Student: The target is SpoIIAA-like, from Bacteroidota: MLTKITDVPDYVAAFKATGEVDKDDYKNILMPEVERIDKEHGHIHFLYMLETPVKNFSVGAWIEDAWTGLKHYRGWKKIAIVTNEQAVETITDKIGAIIPGETKGFRLSELEVAKKWVASEN
The starting minibinder is: ESLREQILRLLVEGGPENEERIQELQKRYVEQQPSEMELRIFELNIEMVAELYAESEEQRAFRRRVFRQFREEVEEELRRRAAAAQ

Co-folded model of the target and the binder:
């Protein structure tokens, strides 16, 4: 399940993932907000809080994630990944090598730091 | 169901018995001539599944083989494109 994190600036697309995450969570919750921000600002500040293991993401969710990345490729400005997964730093480094913008990993205990960082212009 | 969806489903929900079928599907996907960006993003998706879904040594080895196979096919395909452009 995806829910919006609302205590962030209007130009930040922020979500919390809990339990199982599927294709409809992306289509109905994540993608409309990312599309709005890309359209309104021309670049995207994005925060993803993963309170659930990545294995709880369906195959359909992985495909929609890849589609979102491709669709907005030139728009990505800052991406914060907030999770206690051990491999997060390796994954964020690999994402940062492929897409434009800055990608940074944070622990769940660092959520407020992540919110500040992703919202900053620099 | 797209070729990317078929590959990811077999990788996530299947096991080593699907390795030959996954390889066949990967070749078919590359033959559709996806952009370099599409190839790189899908390679990353496969790598993330291999790193994040490992529950046993057998499962980990299977997923790592699939990732390495696809990475090699992407590198070979991009070399072919570079040669054809000269």
């Amino acid at each position: 399940m995806l829910t919006k994190i609302t205590d962030v600036p209007d130009y930040v697309a922020a979500f919390k993932a809990t339990g199982e995450v599927d294709k409809d969570d992306y289509k109905n919750i994540l993608m409309p907000e990312v599309e709005r921000i890309d359209k309104e600002h021309g670049h995207i500040h994005f925060l993803y809080m993963l309170e659930t293991p990545v294995k709880n993401f369906s195959v359909g969710a992985w495909i929609e994630d890849a589609w979102t990345g491709l669709k907005h490729y030139r728009g990505w400005k800052k991406i914060a990944i907030v999770t206690n997964e051990q491999a997060v730093e390796t994954i964020t480094d690999k994402i940062g090598a492929i897409i434009p913008g800055e990608t940074k990993g944070f622990r769940l205990s660092e959520l407020e730091v992540a919110k500040k960082w992703v919202a900053s212009e620099n | 169901e797209s070729l990317r969806e078929q590959i990811l489903r077999l990788l996530v929900e299947g096991g080593p018995e699907n390795e030959e079928r996954i390889q066949e599907l990967q070749k078919r996907y590359v033959e559709q001539q996806p952009s370099e960006m599409e190839l790189r993003i899908f390679e990353l998706n496969i790598e993330m599944v291999a790193e994040l879904y490992a529950e046993s040594e057998e499962q980990r080895a299977f997923r790592r083989r699939v990732f390495r196979q696809f990475r090699e096919e992407v590198e070979e395909e991009l070399r072919r494109r570079a040669a054809a452009a000269q």

Tutor: Every structure and every effect on binding here is a computed prediction, not a measurement.

Student: Rank the variant with binder substitutions R4I, I41M and N45Y against the starting design.

Tutor: The variant is predicted to bind more strongly and becomes the working design. On helix 3, N45 only grazes target W62 and A66, whereas Y45 packs against both and hydrogen-bonds to target D65. M41 keeps target L70, trading A66 for I98, while position 4 remains peripheral. Tyrosine plausibly fills an underused space, though no substitution is isolated.

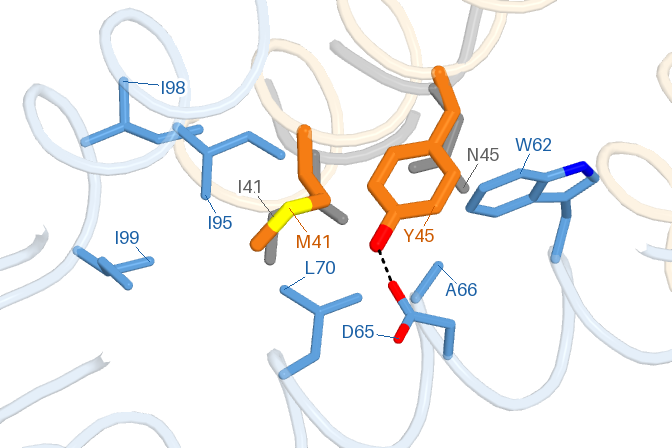
I41M and N45Y near target W62, D65, A66 and L70, with old side chains gray, new ones orange and target residues blue. The close-ups each come from a single predicted structure, whose polar contacts are dashed; the text follows the consensus of the predictions, so the two can differ.

Student: Would you expect M37Q with Y45L to destabilise the complex?

Tutor: Yes, it is likely destabilised, so the working design stays. Leucine reaches target A66 and L70 but loses W62 and has no hydroxyl to offer D65. Also on helix 3, the more polar Q37 keeps target Y73 but loses L70.

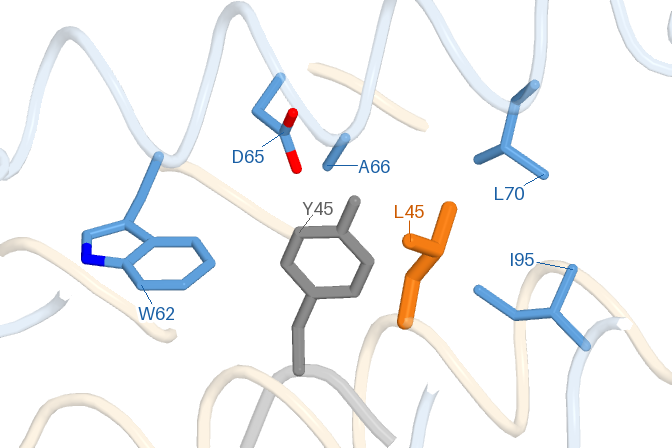
Y45L with target W62, D65, A66, L70 and I95.

Student: I'm tempted to drop E17G, K27R and V49I. Would I miss a better binder?

Tutor: Yes, predicted binding improves, so all three carry forward. Positions 17 and 27, on helix 2, make no lasting target contact. Isoleucine adds a carbon at 49 and newly reaches target W62, making it the likeliest contributor.

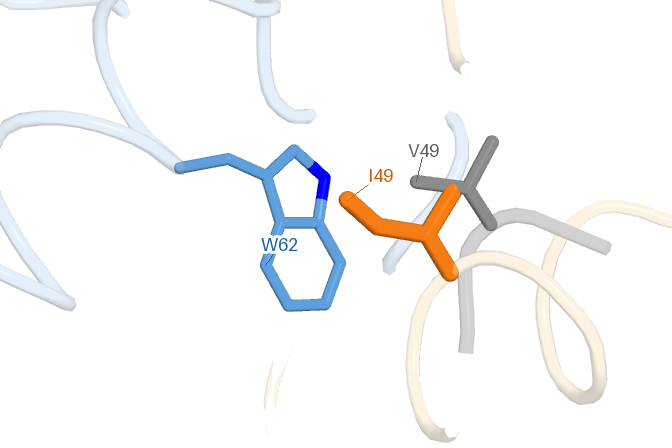
V49I beside target W62.

Student: How does R9V with Y45L rank against the working design?

Tutor: The working design is predicted to bind far more strongly. On helix 1, R9's long side chain lies against target V59, which valine scarcely reaches. L45 retains only target W62, giving up A66 and the hydrogen bonds to D65.

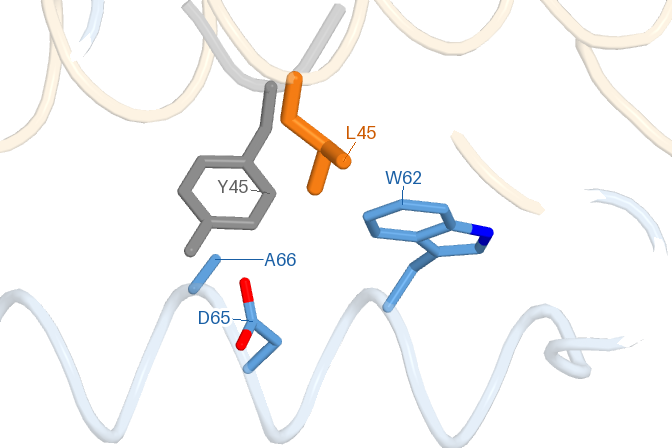
Y45L with target W62, D65 and A66.

Student: Would I4V with E47W destabilise the complex?

Tutor: Yes, severely in the prediction, so neither is kept. W47 packs against target T90, I91 and K94, but cannot replace glutamate's salt bridge to K94. The shorter V4 loses target W67. The added hydrophobic contact apparently fails to compensate.

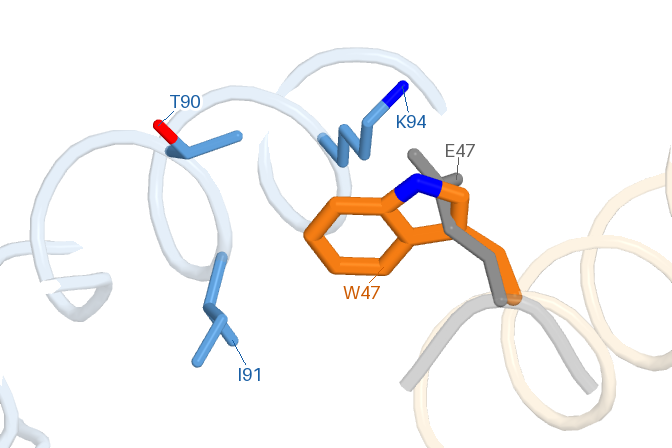
E47W with target T90, I91 and K94.

Student: Would skipping I4F with I49V mean missing a better binder?

Tutor: No, drop it; predicted binding declines. F4 shifts from target W67 to I63 and A66, while V49 loses target W62. That fits isoleucine being useful at 49, though F4 could also be responsible.

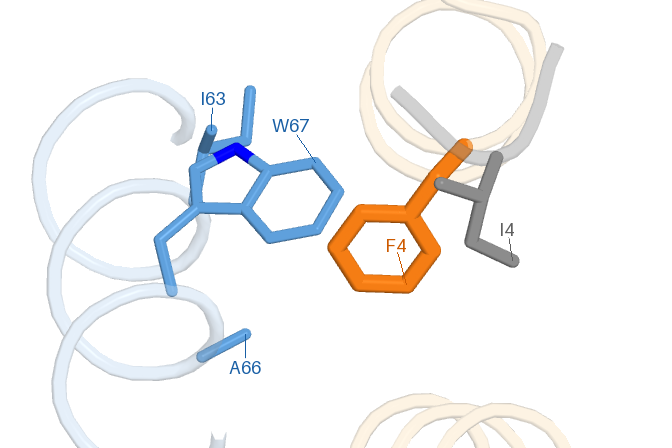
I4F with target I63, A66 and W67.

Student: Where does the variant with M41A, L52I and Y53L rank?

Tutor: Far below the working design in predicted binding. No reliable pose emerges, so I can only describe what is replaced. M41 covers target L70, and L52 sits among target V54, A87, V88 and I91. Y53, in the loop after helix 3, hydrogen-bonds to target W62 and the F57 backbone, which a leucine side chain cannot do.

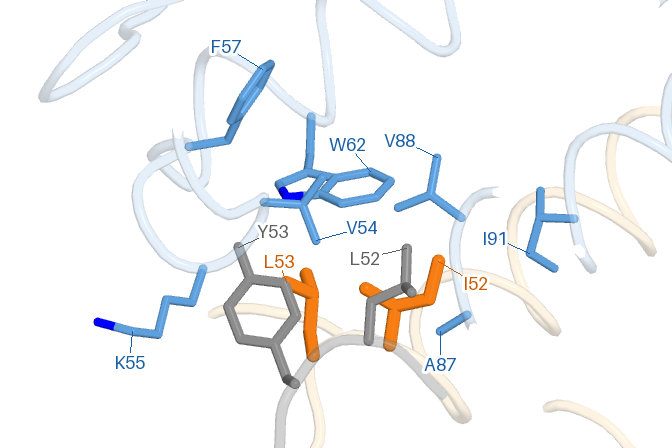
L52I and Y53L with target V54, K55, F57, W62 and I91.

Student: Do you expect Y45L with Y53H to destabilise the complex?

Tutor: Yes, the predicted loss is large, and the working design stands. H53 still touches target K55 and W62 but loses both hydrogen bonds, perhaps because it is shorter. L45 again loses its hold on target D65.

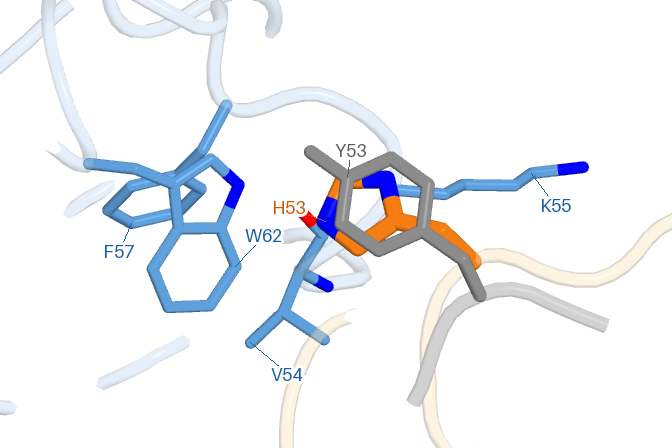
Y53H with target V54, K55, F57 and W62.

Student: Suppose I drop Y45F with E47D. Do I miss a better binder?

Tutor: No, drop it; predicted binding falls sharply. F45 still packs against target D65 and A66, but loses W62 and, lacking the hydroxyl, the hydrogen bonds. D47 preserves the salt bridge to target K94. That points toward the missing hydroxyl, without clearing the shorter acid.

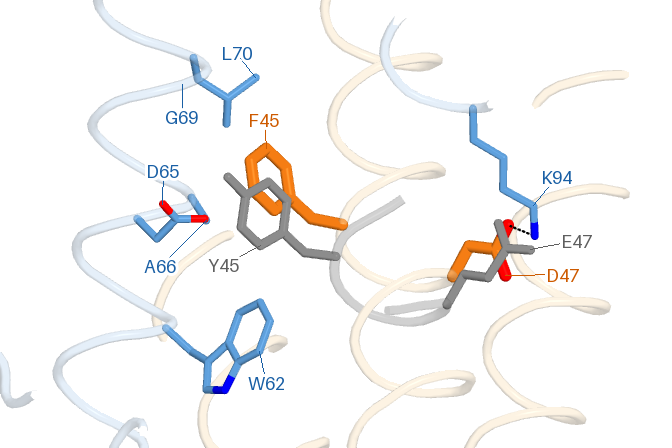
Y45F and E47D with target W62, D65, A66, G69 and K94.

Student: Rank L8Y, E38M and L44W against the working design.

Tutor: The working design is predicted to be much stronger. The variant adopts a different pose, in which Y8 loses target I63 and M38 loses target L70. L44 nestles against target K94, I95 and I98, whereas W44 keeps only K94. The larger rings may not fit the original arrangement.

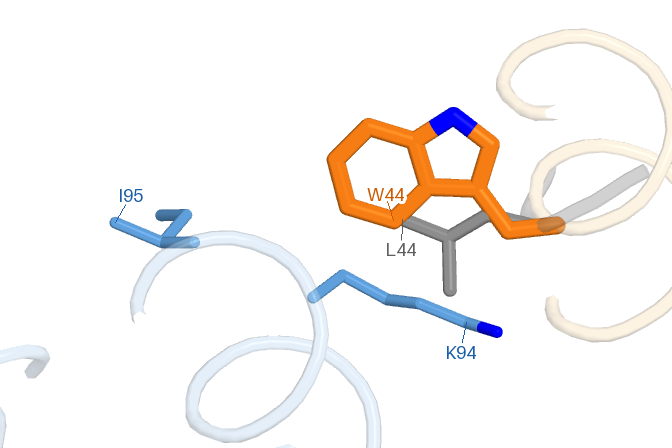
L44W with target K94 and I95, the old binder overlaid on the new pose.

Student: Would V12I with S35P destabilise the complex?

Tutor: No, it is likely stabilised, and this becomes the working design. I12 keeps target V59 and extends to W62, adding hydrophobic contact from helix 1. Loop position 35 has no consistent target contact either way, though proline might stiffen the approach to helix 3.

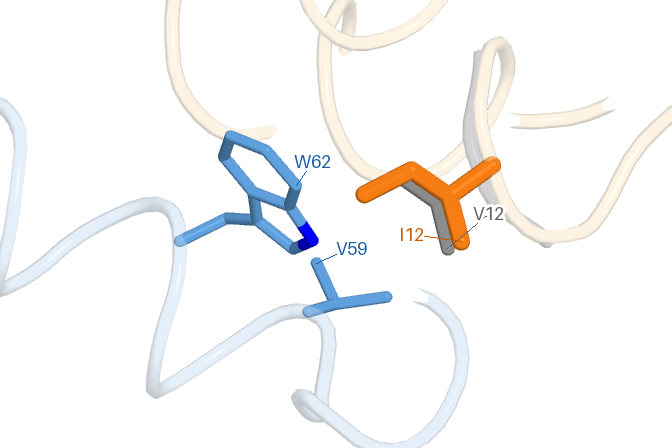
V12I with target V59 and W62.

Student: I'm tempted to leave out M41I with Y45A. Would I lose a better binder?

Tutor: No, leave it out; predicted binding drops steeply. I41 keeps target L70 and adds A66, but A45 merely brushes target W62 and cannot bond to D65. Removing the tyrosine is the more plausible cause.

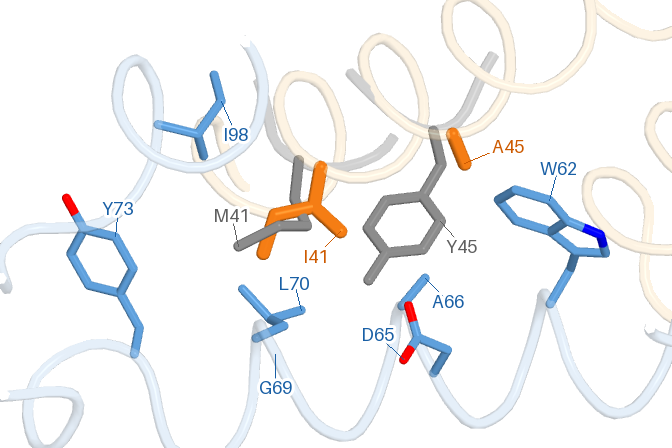
M41I and Y45A with target W62, D65, A66 and L70.

Student: Which binds more strongly, the working design or the variant with L8F and E51I?

Tutor: The variant, by prediction, so both carry forward. L8 now only skims target V59 and I63, whereas the larger F8 packs against W62 and I63. On helix 3, I51 replaces a loosely contacting glutamate and settles against target I91. Both put nonpolar surface against nonpolar surface, so either may help.

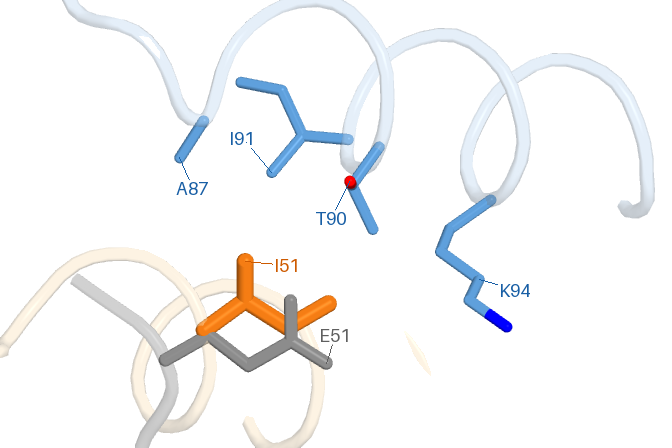
E51I with target A87, T90, I91 and K94.

Student: Would you expect E47K with Y53F to destabilise the complex?

Tutor: Yes, greatly in the prediction, so both are discarded. K47 puts a positive charge near target K94, and the salt bridge disappears. F53 keeps its ring against target W62 but loses K55 and the hydrogen bonds to W62 and the V54 backbone.

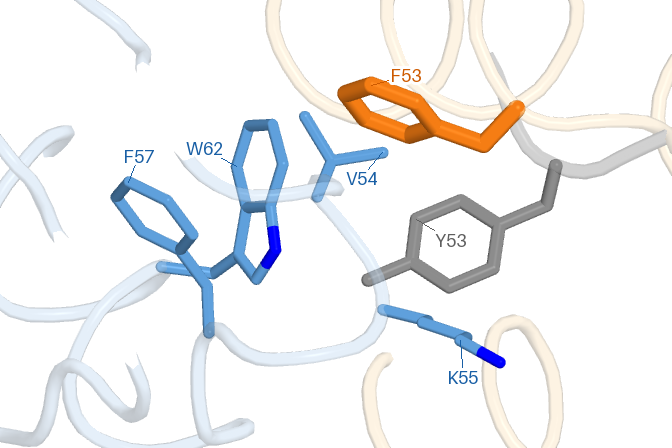
Y53F with target V54, K55, F57 and W62.

Student: If I drop M41Q, Y45F and L52Y, do I miss a better binder?

Tutor: No, predicted binding is far weaker, and there is no trustworthy pose to explain why. Possibly glutamine is too polar for target L70 and I99, F45 misses the bonds to target D65, or Y52 crowds target V54, W62 and I91.

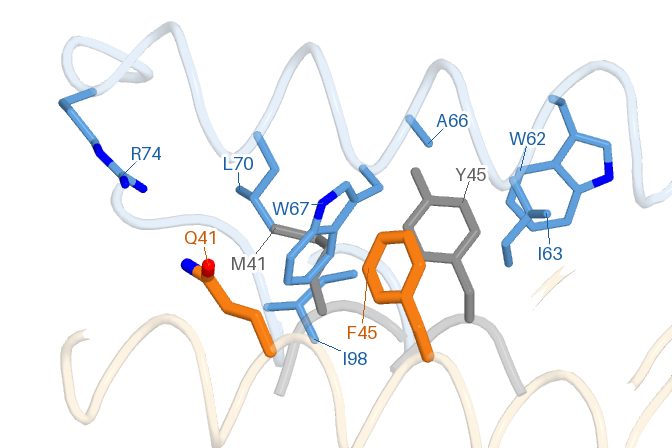
M41Q and Y45F with target W62, A66, W67, L70 and I98.

Student: Rank F8L with E47Y against the working design.

Tutor: The working design is predicted to bind far more strongly and stays. L8 gives up target W62 and I63, only grazing A66. Y47 rests against target K94 but has no negative charge to pair with it.

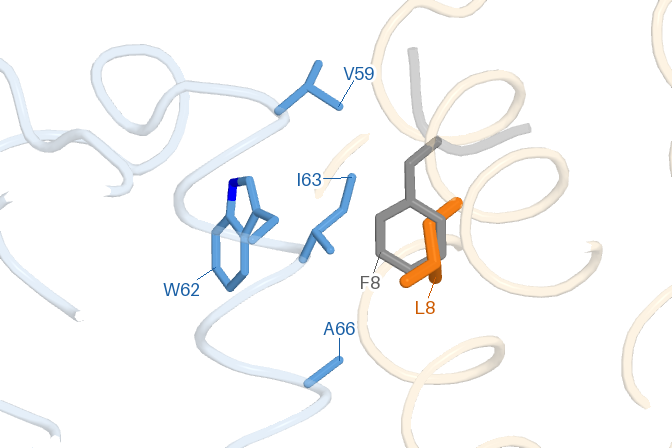
F8L with target V59, W62, I63 and A66.

Student: Which design is best overall?

Tutor: The one carrying R4I, L8F, V12I, E17G, K27R, S35P, I41M, N45Y, V49I and E51I. It has a confidently modelled interface and is predicted to bind far better than the start: ESLIEQIFRLLIEGGPGNEERIQELQRRYVEQQPPEMELRMFELYIEMIAILYAESEEQRAFRRRVFRQFREEVEEELRRRAAAAQ

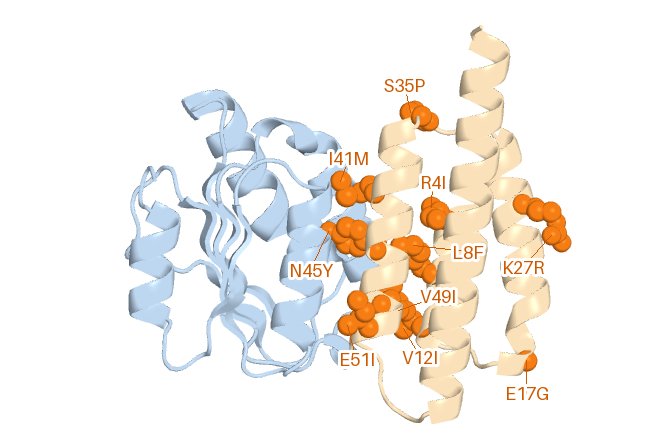
The whole final complex, with the target pale blue, the binder pale orange and side chains that differ from the start as orange spheres.

Student: So what does this target want from a binder?

Tutor: The predictions favor hydrophobic packing from two helices, secured by a few polar contacts. On helix 1, binder I4, F8, R9 and I12 cover target V59, W62 and I63. On helix 3, binder M37 and M41 cover target L70, I49 meets target W62, and L44, M48, I51 and L52 line the target patch around I91 and I95.

They also favor tyrosine at binder 45 for target D65, tyrosine at binder 53 for target W62 and nearby backbone, and glutamate at binder 47 for target K94. Every variant replacing one of these three fares worse, though always alongside other substitutions.

Avoid removing those hydroxyls or that negative charge, and be wary of bulky rings at 44 and 52. The favored designs enlarge nonpolar side chains modestly where contact is loose, while keeping the polar partners in place.